Designing a minibinder for a DUF4397 domain

The starting design is an 85-residue minibinder that lies against a DUF4397 domain-containing protein from Mitsuaria sp. TWR114. Every structure and binding effect described here is computed, and none has been measured.

Target sequence: MSFAKPTLVAGNDYTLMVWGPAASPQLAVLTDDNRLPTSPTTTAKIRLVNGVASAATGLTLNVDYSALASNVVAGTASTAQTTPASTAALLTVTSPSSTTPVYSLSDLGITAGYVYTVFVMGDSTAMVGSLRRERTNN

Starting design: GYLIVNIHDIPLPIVASPNPSVRKVSRGSRKDSIWEVYEVIRDGIVRFLRITHRKKSDGTPDYENPELELLTPEELEEVEELESN

The predicted pose of the binder on its target:
């Protein structure tokens, strides 16, 4: 099958996300913000992408129990948020529909000057999380 | 899993960290286009995202207007036979 042809802008970074039901896959064209954090020796940037098919509620990205991005709805990405660098952070993605995080990384190294994207993919009954370190633009 | 691909001024694969089920499986070029192919697997179903950049009149790839095809294994084999050589 062919997706509608996007028109992209030179100089921008994009994420192409193939998501949705396996029988009816969809394309999301997400603009990335891969610029260095303002304080690149002490902080990193991080965002959440919600690729959960048929998700009824938004997801929340938390680092060390601080909500960095709330109510990130299906098919969308949050803006990149600043977080302190850490050698042992707790990263969670939470949902109002669950008493436990849908994705969790403990003892996470968050490196200053890096840009990260957290993905939660799948469907409302079987979610899969991952973390991607992005390239950075100076 | 689902495919997640970065596109920049110069197309780059997703290589900076482990990602869910994203693997670049081929790339190539012909007189009028260049392409990359990424494998997508969900629930045992295999598909391929083929990203094609047509060359502009000056011979450089048009990265701003990619053609995006989601292919079965059989469809990918047919396309690659046509693109070989």
């Amino acid at each position: 099958m062919s997706f509608a042809k996007p028109t992209l802008v030179a100089g921008n970074d994009y994420t192409l996300m193939v998501w949705g039901p396996a029988a009816s896959p969809q394309l999301a064209v997400l603009t990335d913000d891969n610029r260095l954090p303002t304080s690149p020796t002490t902080t990193a940037k991080i965002r959440l992408v919600n690729g959960v098919a048929s998700a009824a509620t938004g997801l929340t990205l938390n680092v060390d129990y601080s909500a960095l991005a709330s109510n990130v709805v299906a098919g969308t990405a949050s803006t990149a948020q600043t977080t302190p660098a850490s050698t042992a952070a707790l990263l969670t993605v939470t949902s109002p529909s669950s008493t436990t995080p849908v994705y969790s990384l403990s003892d996470l190294g968050i490196t200053a000057g890096y840009v990260y994207t957290v993905f939660v993919m799948g469907d409302s009954t079987a979610m899969v999380g991952s973390l991607r370190r992005e390239r950075t633009n100076n | 899993g689902y495919l997640i691909v970065n596109i920049h001024d110069i197309p780059l694969p997703i290589v900076a960290s482990p990602n869910p089920s994203v693997r670049k499986v081929s790339r190539g070029s012909r007189k009028d286009s260049i392409w990359e192919v990424y494998e997508v697997i969900r629930d045992g179903i295999v598909r391929f995202l083929r990203i094609t950049h047509r060359k502009k009149s000056d011979g450089t790839p048009d990265y701003e207007n990619p053609e995006l095809e989601l292919l079965t294994p059989e469809e990918l084999e047919e396309v690659e036979e046509l693109e070989s050589n």

The binder's sixth strand and the loop before it run along the target's N-terminal segment, with backbone hydrogen bonds from binder E64, L68 and L70 to target L8, F3 and M1, respectively. Binder V5 pairs with the strand residue L16 of the target, and binder R42 reaches the loop at target G20 and A22. Each design below makes one change to the working design, the best so far. Changed positions always belong to the binder.

Problem. Binder L68, in strand 6, pairs with the backbone of target F3 and rests on target P6, L16 and L27. Should I expect L to N at position 68 to boost binding?

Solution. No, expect a large decline. The prediction no longer places the binder with any confidence. Polar asparagine probably cannot replace leucine against this hydrophobic patch.

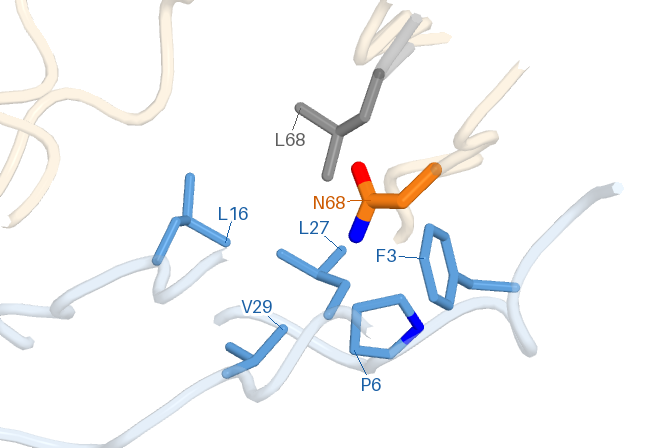
L to N at position 68 near target F3, P6, L16 and L27, with the old side chain gray, the new one orange and target residues blue. These views use one predicted model apiece and draw its polar contacts as dashes; a bond that most other predictions lack is treated as absent in the text.

Problem. Binder R42, in strand 4, hydrogen-bonds to the backbone of target G20 and lies against target A22. True or false: R to F at position 42 would cost the binder some of its binding.

Solution. False; predicted binding is retained. Phenylalanine gives up the hydrogen bond but still covers target A22, suggesting that packing matters more here than charge. With no gain, the change is set aside.

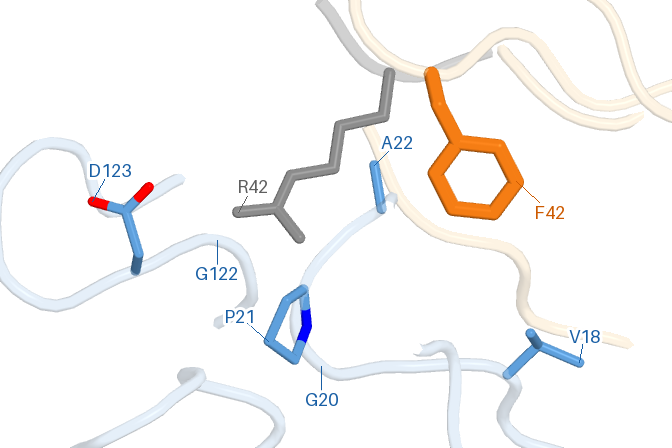
R to F at position 42, with target V18, G20, P21 and A22.

Problem. Binder E64, in a loop, pairs with the backbone of target L8, touches target L8 and A10, and hydrogen-bonds to the latter's backbone. Does E to P at position 64 leave binding intact?

Solution. Yes, it is predicted to be essentially untouched. Proline keeps only the backbone bond to target L8, so the glutamate side chain appears dispensable. The working design stays as it is.

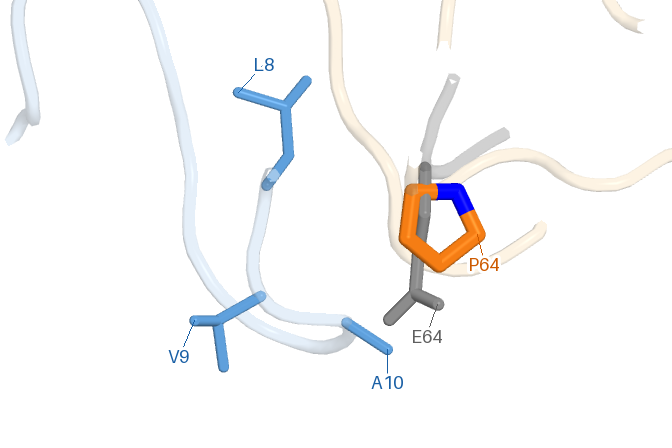
E to P at position 64, with target L8, V9 and A10.

Problem. Binder P66, in the same loop, sits against target P6 and L8. Should I expect P to W at position 66 to boost binding?

Solution. No, expect a decline. Tryptophan reaches target K5 and V29 as well and makes new hydrogen bonds, but the binder shifts and its E64 loses its pairing with target L8. The bulky ring seems to win contacts at its neighbour's expense.

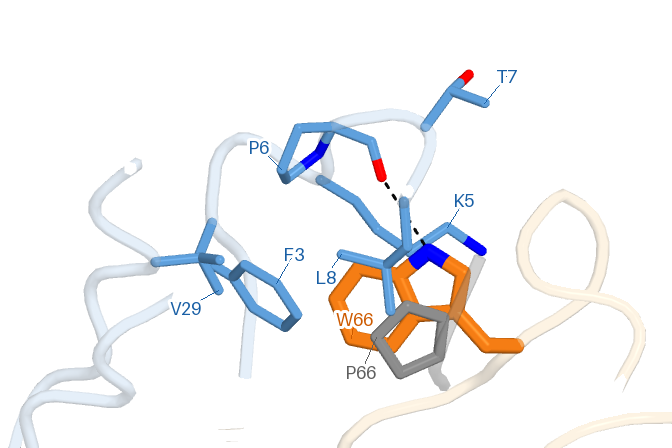
P to W at position 66, with the old binder laid onto the new pose near target K5, P6, L8 and V29.

Problem. Binder P11, in strand 2, makes no consistent contact with the target. True or false: P to K at position 11 would cost the binder some of its binding.

Solution. False; it is predicted to gain binding, and this becomes the working design. Lysine makes no consistent contact either, and binder E64 loses its bond to target A10, so the contacts do not explain the gain. Removing a proline may help the strand keep a regular shape.

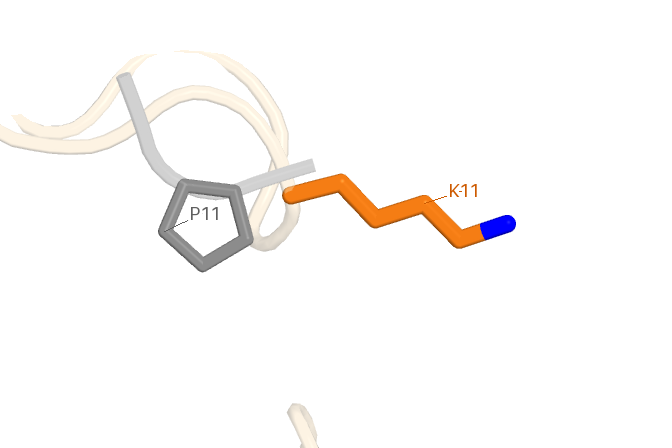
P to K at position 11, with the old binder laid onto the new pose and no target residue close enough to draw.

Problem. Binder P13, also in strand 2, has no lasting contact with the target. Does P to T at position 13 leave binding intact?

Solution. Yes, and it greatly improves predicted binding. The binder shifts, and threonine pairs with the backbone of target Y14 and L16 while touching target R132. Binder D9 and K11 gain backbone bonds to target G11 and N12, respectively. Proline lacks the amide hydrogen used in strand pairing, whereas threonine has one and favors strands, which probably lets strand 2 zip onto the target. The working design now carries K11 and T13.

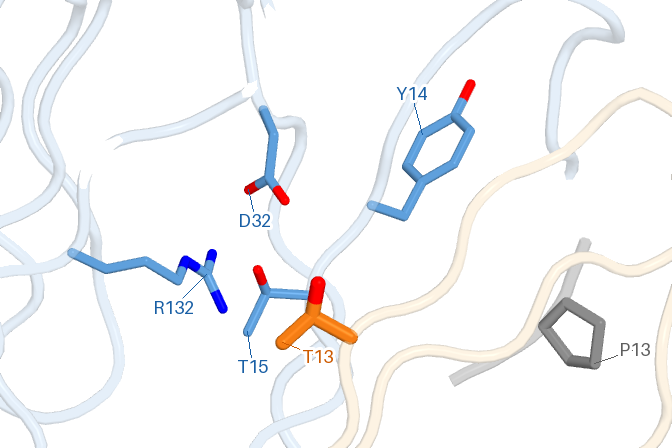
P to T at position 13, with the old binder laid onto the new pose near target Y14, T15 and R132.

Problem. Binder R42 now lies against target V18, W19 and A22 and hydrogen-bonds to the backbone of target G20 and P21. Should I expect R to A at position 42 to boost binding?

Solution. No, expect a large decline. Alanine makes no regular contact, binder I45 leaves target A23, and binder L68 loses its pairing with target F3. A methyl group is probably too short to support the target's loop.

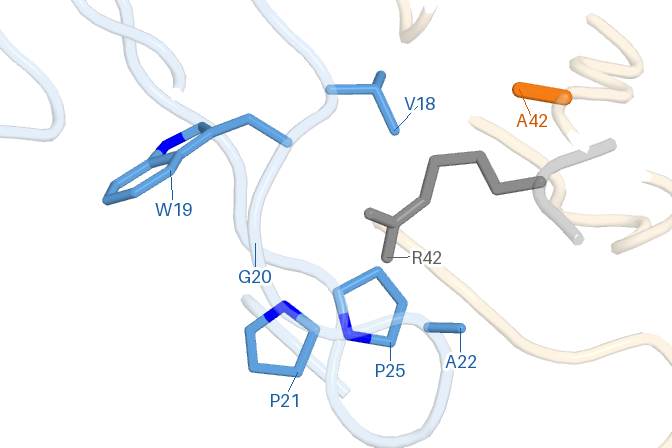
R to A at position 42, with target V18, W19, G20, P21 and A22.

Problem. Binder L68 pairs with target F3 and rests on target P6 and L27. True or false: L to F at position 68 would cost the binder some of its binding.

Solution. False; binding is expected to hold, though the change is not kept. Phenylalanine pairs with target A4 instead and covers target P6, L16 and V29. The patch seems to accept a larger hydrophobic group.

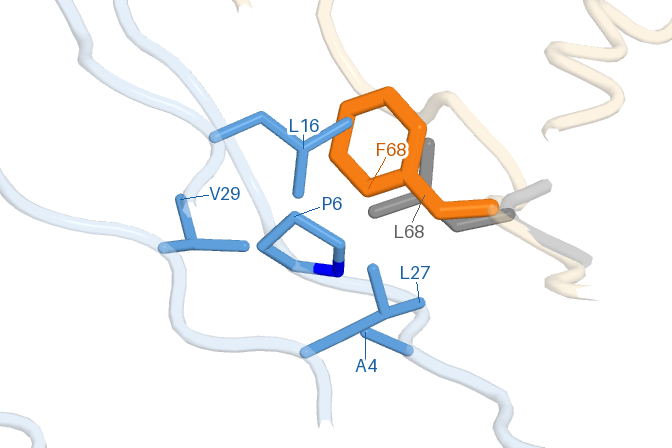
L to F at position 68, with target A4, P6, L16, L27 and V29.

Problem. Binder A16, in strand 2, only grazes target V18 and M121. Does A to V at position 16 leave binding intact?

Solution. No, it impairs predicted binding. Valine presses on target V18, but binder V40 and R42 lose their contact with that residue. The branched side chain probably crowds a spot that is already well filled.

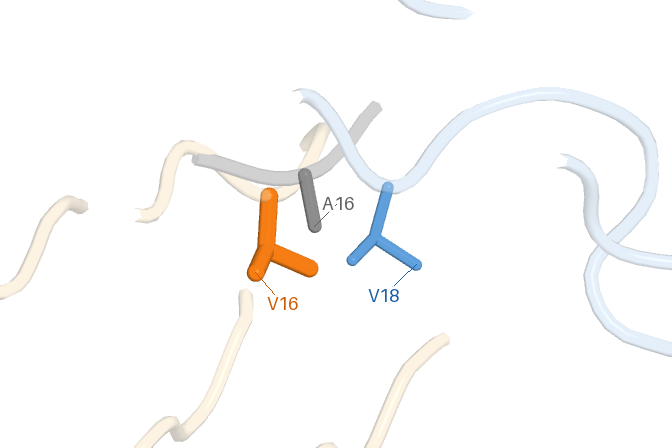
A to V at position 16, with target V18.

Problem. Binder L12, in strand 2, leans on target Y14. Should I expect L to I at position 12 to boost binding?

Solution. No, expect no change. Isoleucine touches target L16 instead, apparently an even trade between hydrophobic contacts. The working design keeps leucine.

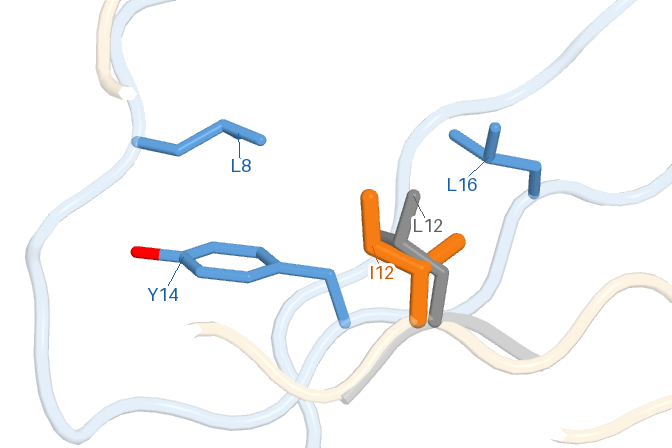
L to I at position 12, with target L8, Y14 and L16.

Problem. Binder R42 contacts the stretch from target V18 to A22 through packing and hydrogen bonds. True or false: R to Q at position 42 would cost the binder some of its binding.

Solution. False; modelled binding is retained, without a gain to carry forward. Glutamine keeps only the contact with target A22. Phenylalanine also reached that residue and alanine did not, so the position seems to need length more than charge.

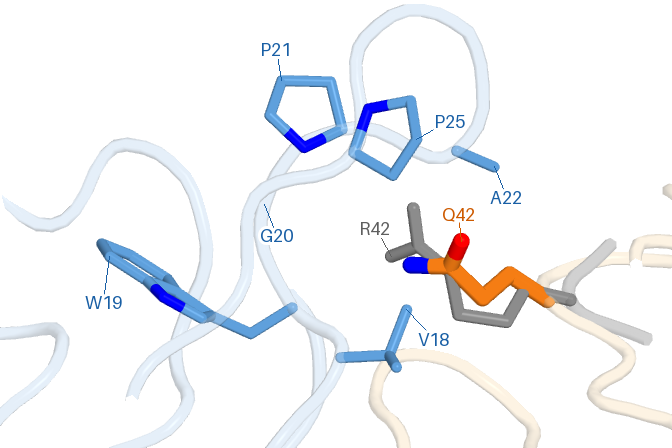
R to Q at position 42, with target V18, W19, G20, P21 and A22.

Problem. Binder A16 lies just within reach of target V18 and M121. Does A to W at position 16 leave binding intact?

Solution. No, it severely impairs predicted binding. Tryptophan meets target V18, while binder R42 loses that contact and its bond to target P21. The loss exceeds that with valine, as expected if space here is tight.

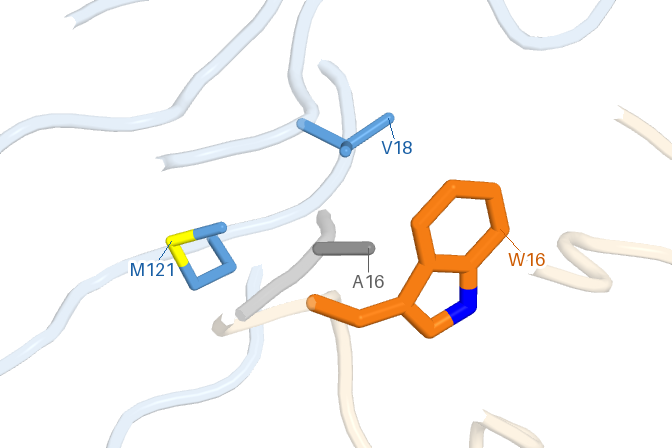
A to W at position 16, with target V18 and M121.

Problem. Binder E64 pairs with and touches target L8, and hydrogen-bonds to the backbone of target A10. Should I expect E to L at position 64 to boost binding?

Solution. No, expect no change. Leucine lies against target L8 and A10 and, like proline, preserves the backbone pairing, which is probably what counts. The working design keeps glutamate.

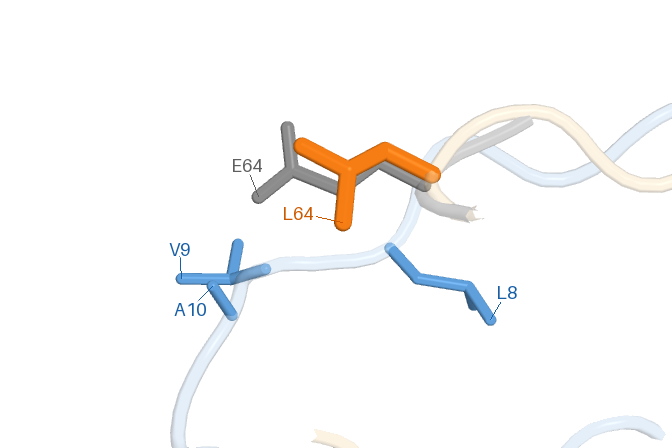
E to L at position 64, with target L8, V9 and A10.

Problem. Binder L68 has its side chain on target P6 and L27, and its backbone paired with target F3. True or false: L to K at position 68 would cost the binder some of its binding.

Solution. True, much of the predicted binding is lost. As with asparagine, no reliable arrangement of the complex emerges. Lysine has a long carbon chain, but burying its charged tip in this patch is probably too costly.

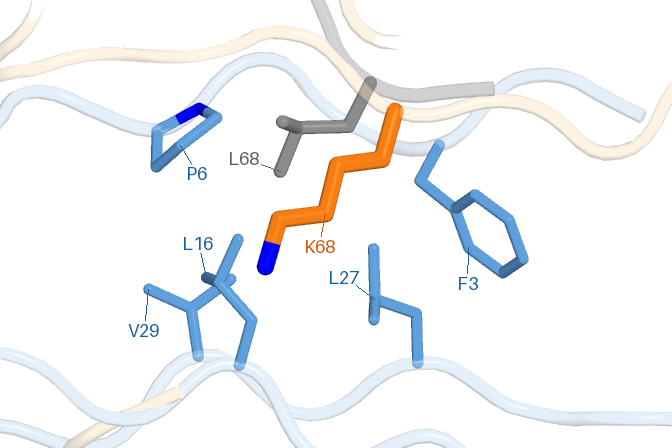
L to K at position 68, with the variant laid onto the earlier pose near target F3, P6, L16 and L27.

Problem. Take binder L68 again, with the same contacts to target F3, P6 and L27. Does L to Y at position 68 leave binding intact?

Solution. Yes, it is essentially untouched in the prediction. Tyrosine loses the backbone pairing but spreads over target F3, K5, L16 and V29. Its ring probably supplies enough hydrophobic surface despite the hydroxyl. Leucine stays in the working design.

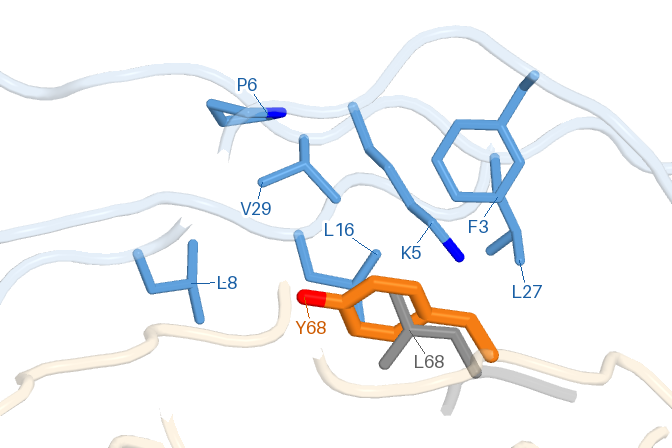
L to Y at position 68, with target F3, K5, L16 and V29.

Problem. Binder K11 pairs with the backbone of target N12 and Y14, forms a salt bridge with target D13, and sits near the positive target R135. Should I expect K to E at position 11 to boost binding?

Solution. No, expect no change. Glutamate keeps the pairing with target Y14 and forms a salt bridge with target R135, but now shares a charge with nearby target D13. Either charge meets both attraction and repulsion, which may explain the tie. Lysine stays.

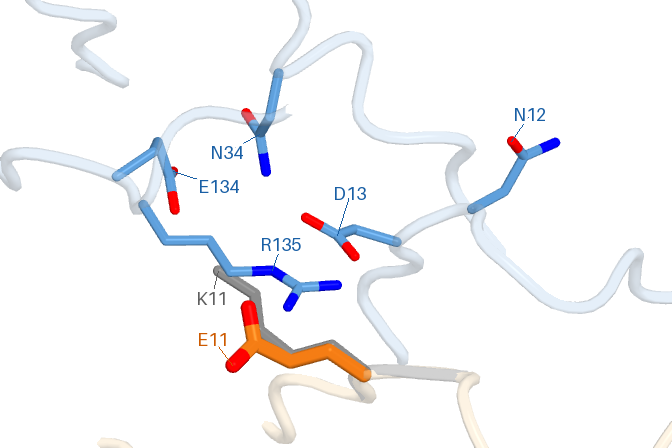
K to E at position 11, with target N12, D13 and R135.

Problem. Binder E67, in strand 6, lies against target K5. True or false: E to A at position 67 would cost the binder some of its binding.

Solution. False; binding is predicted to be retained. Alanine only brushes target K5, so that contact seems to add little, despite the opposite charges. The change is not adopted.

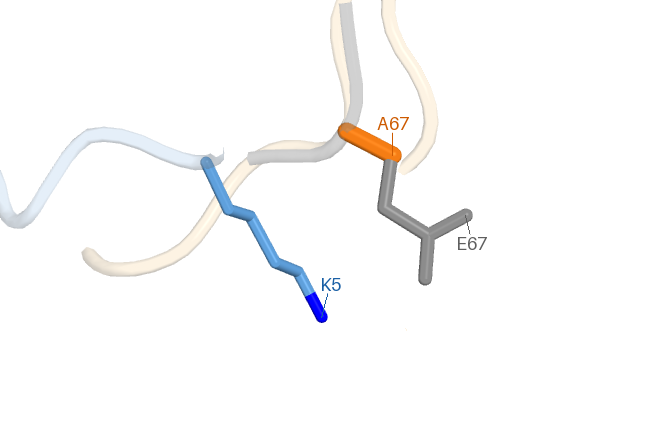
E to A at position 67, with target K5.

Problem. Binder D43, in a loop, makes only a glancing contact with target A22. Does D to N at position 43 leave binding intact?

Solution. Yes, predicted binding is essentially untouched. Asparagine makes the same faint contact, so charge probably matters little at this edge of the interface. The working design keeps aspartate.

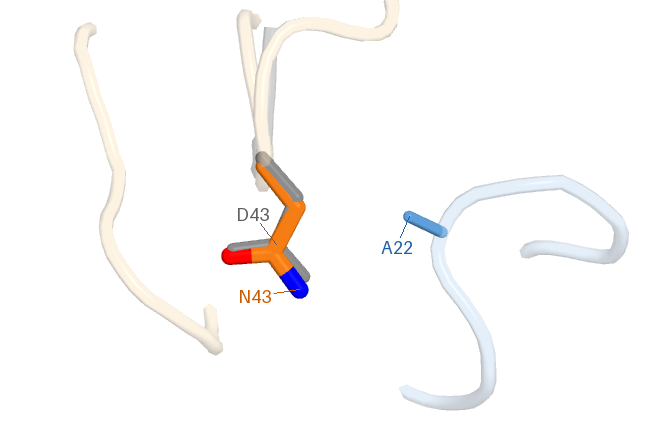
D to N at position 43, with target A22.

The best design overall carries P to K at position 11 and P to T at position 13. It is predicted to bind far better than the starting design, with a confidently modelled interface.

Final design: GYLIVNIHDIKLTIVASPNPSVRKVSRGSRKDSIWEVYEVIRDGIVRFLRITHRKKSDGTPDYENPELELLTPEELEEVEELESN

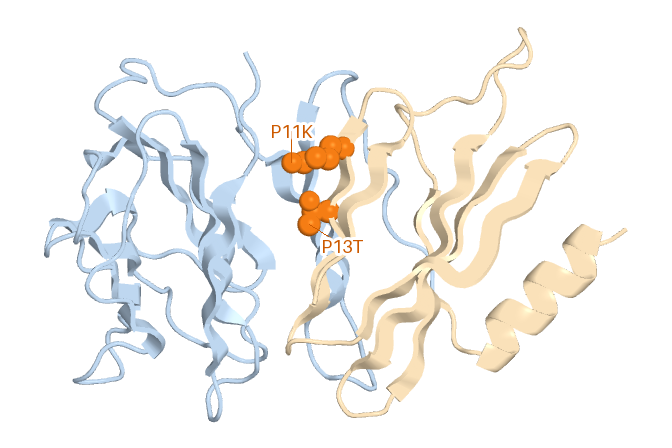
The final complex, with the target pale blue, the binder pale orange and the side chains that differ from the start as orange spheres.

The predictions favor a binder that pairs its backbone with two stretches of this target. Binder positions 9 to 17 run along target G11 to V18, with binder I10 and V15 adding hydrophobic packing. Binder positions 64 to 70 follow the target's N-terminal segment, with binder L70 resting on target F3, V18 and P25. Proline is disfavored at binder positions 11 and 13: threonine suits 13, and either lysine or glutamate suits 11.

Among the binder's side chains, the predictions favor leucine or an aromatic ring at 68, a residue long enough to reach target A22 at 42, and a small one such as alanine at 16. Positions 12, 43, 64 and 67 tolerate the changes tried. They disfavor asparagine or lysine at 68, alanine at 42, and added bulk at 16 or 66, where new contacts come at the expense of existing ones.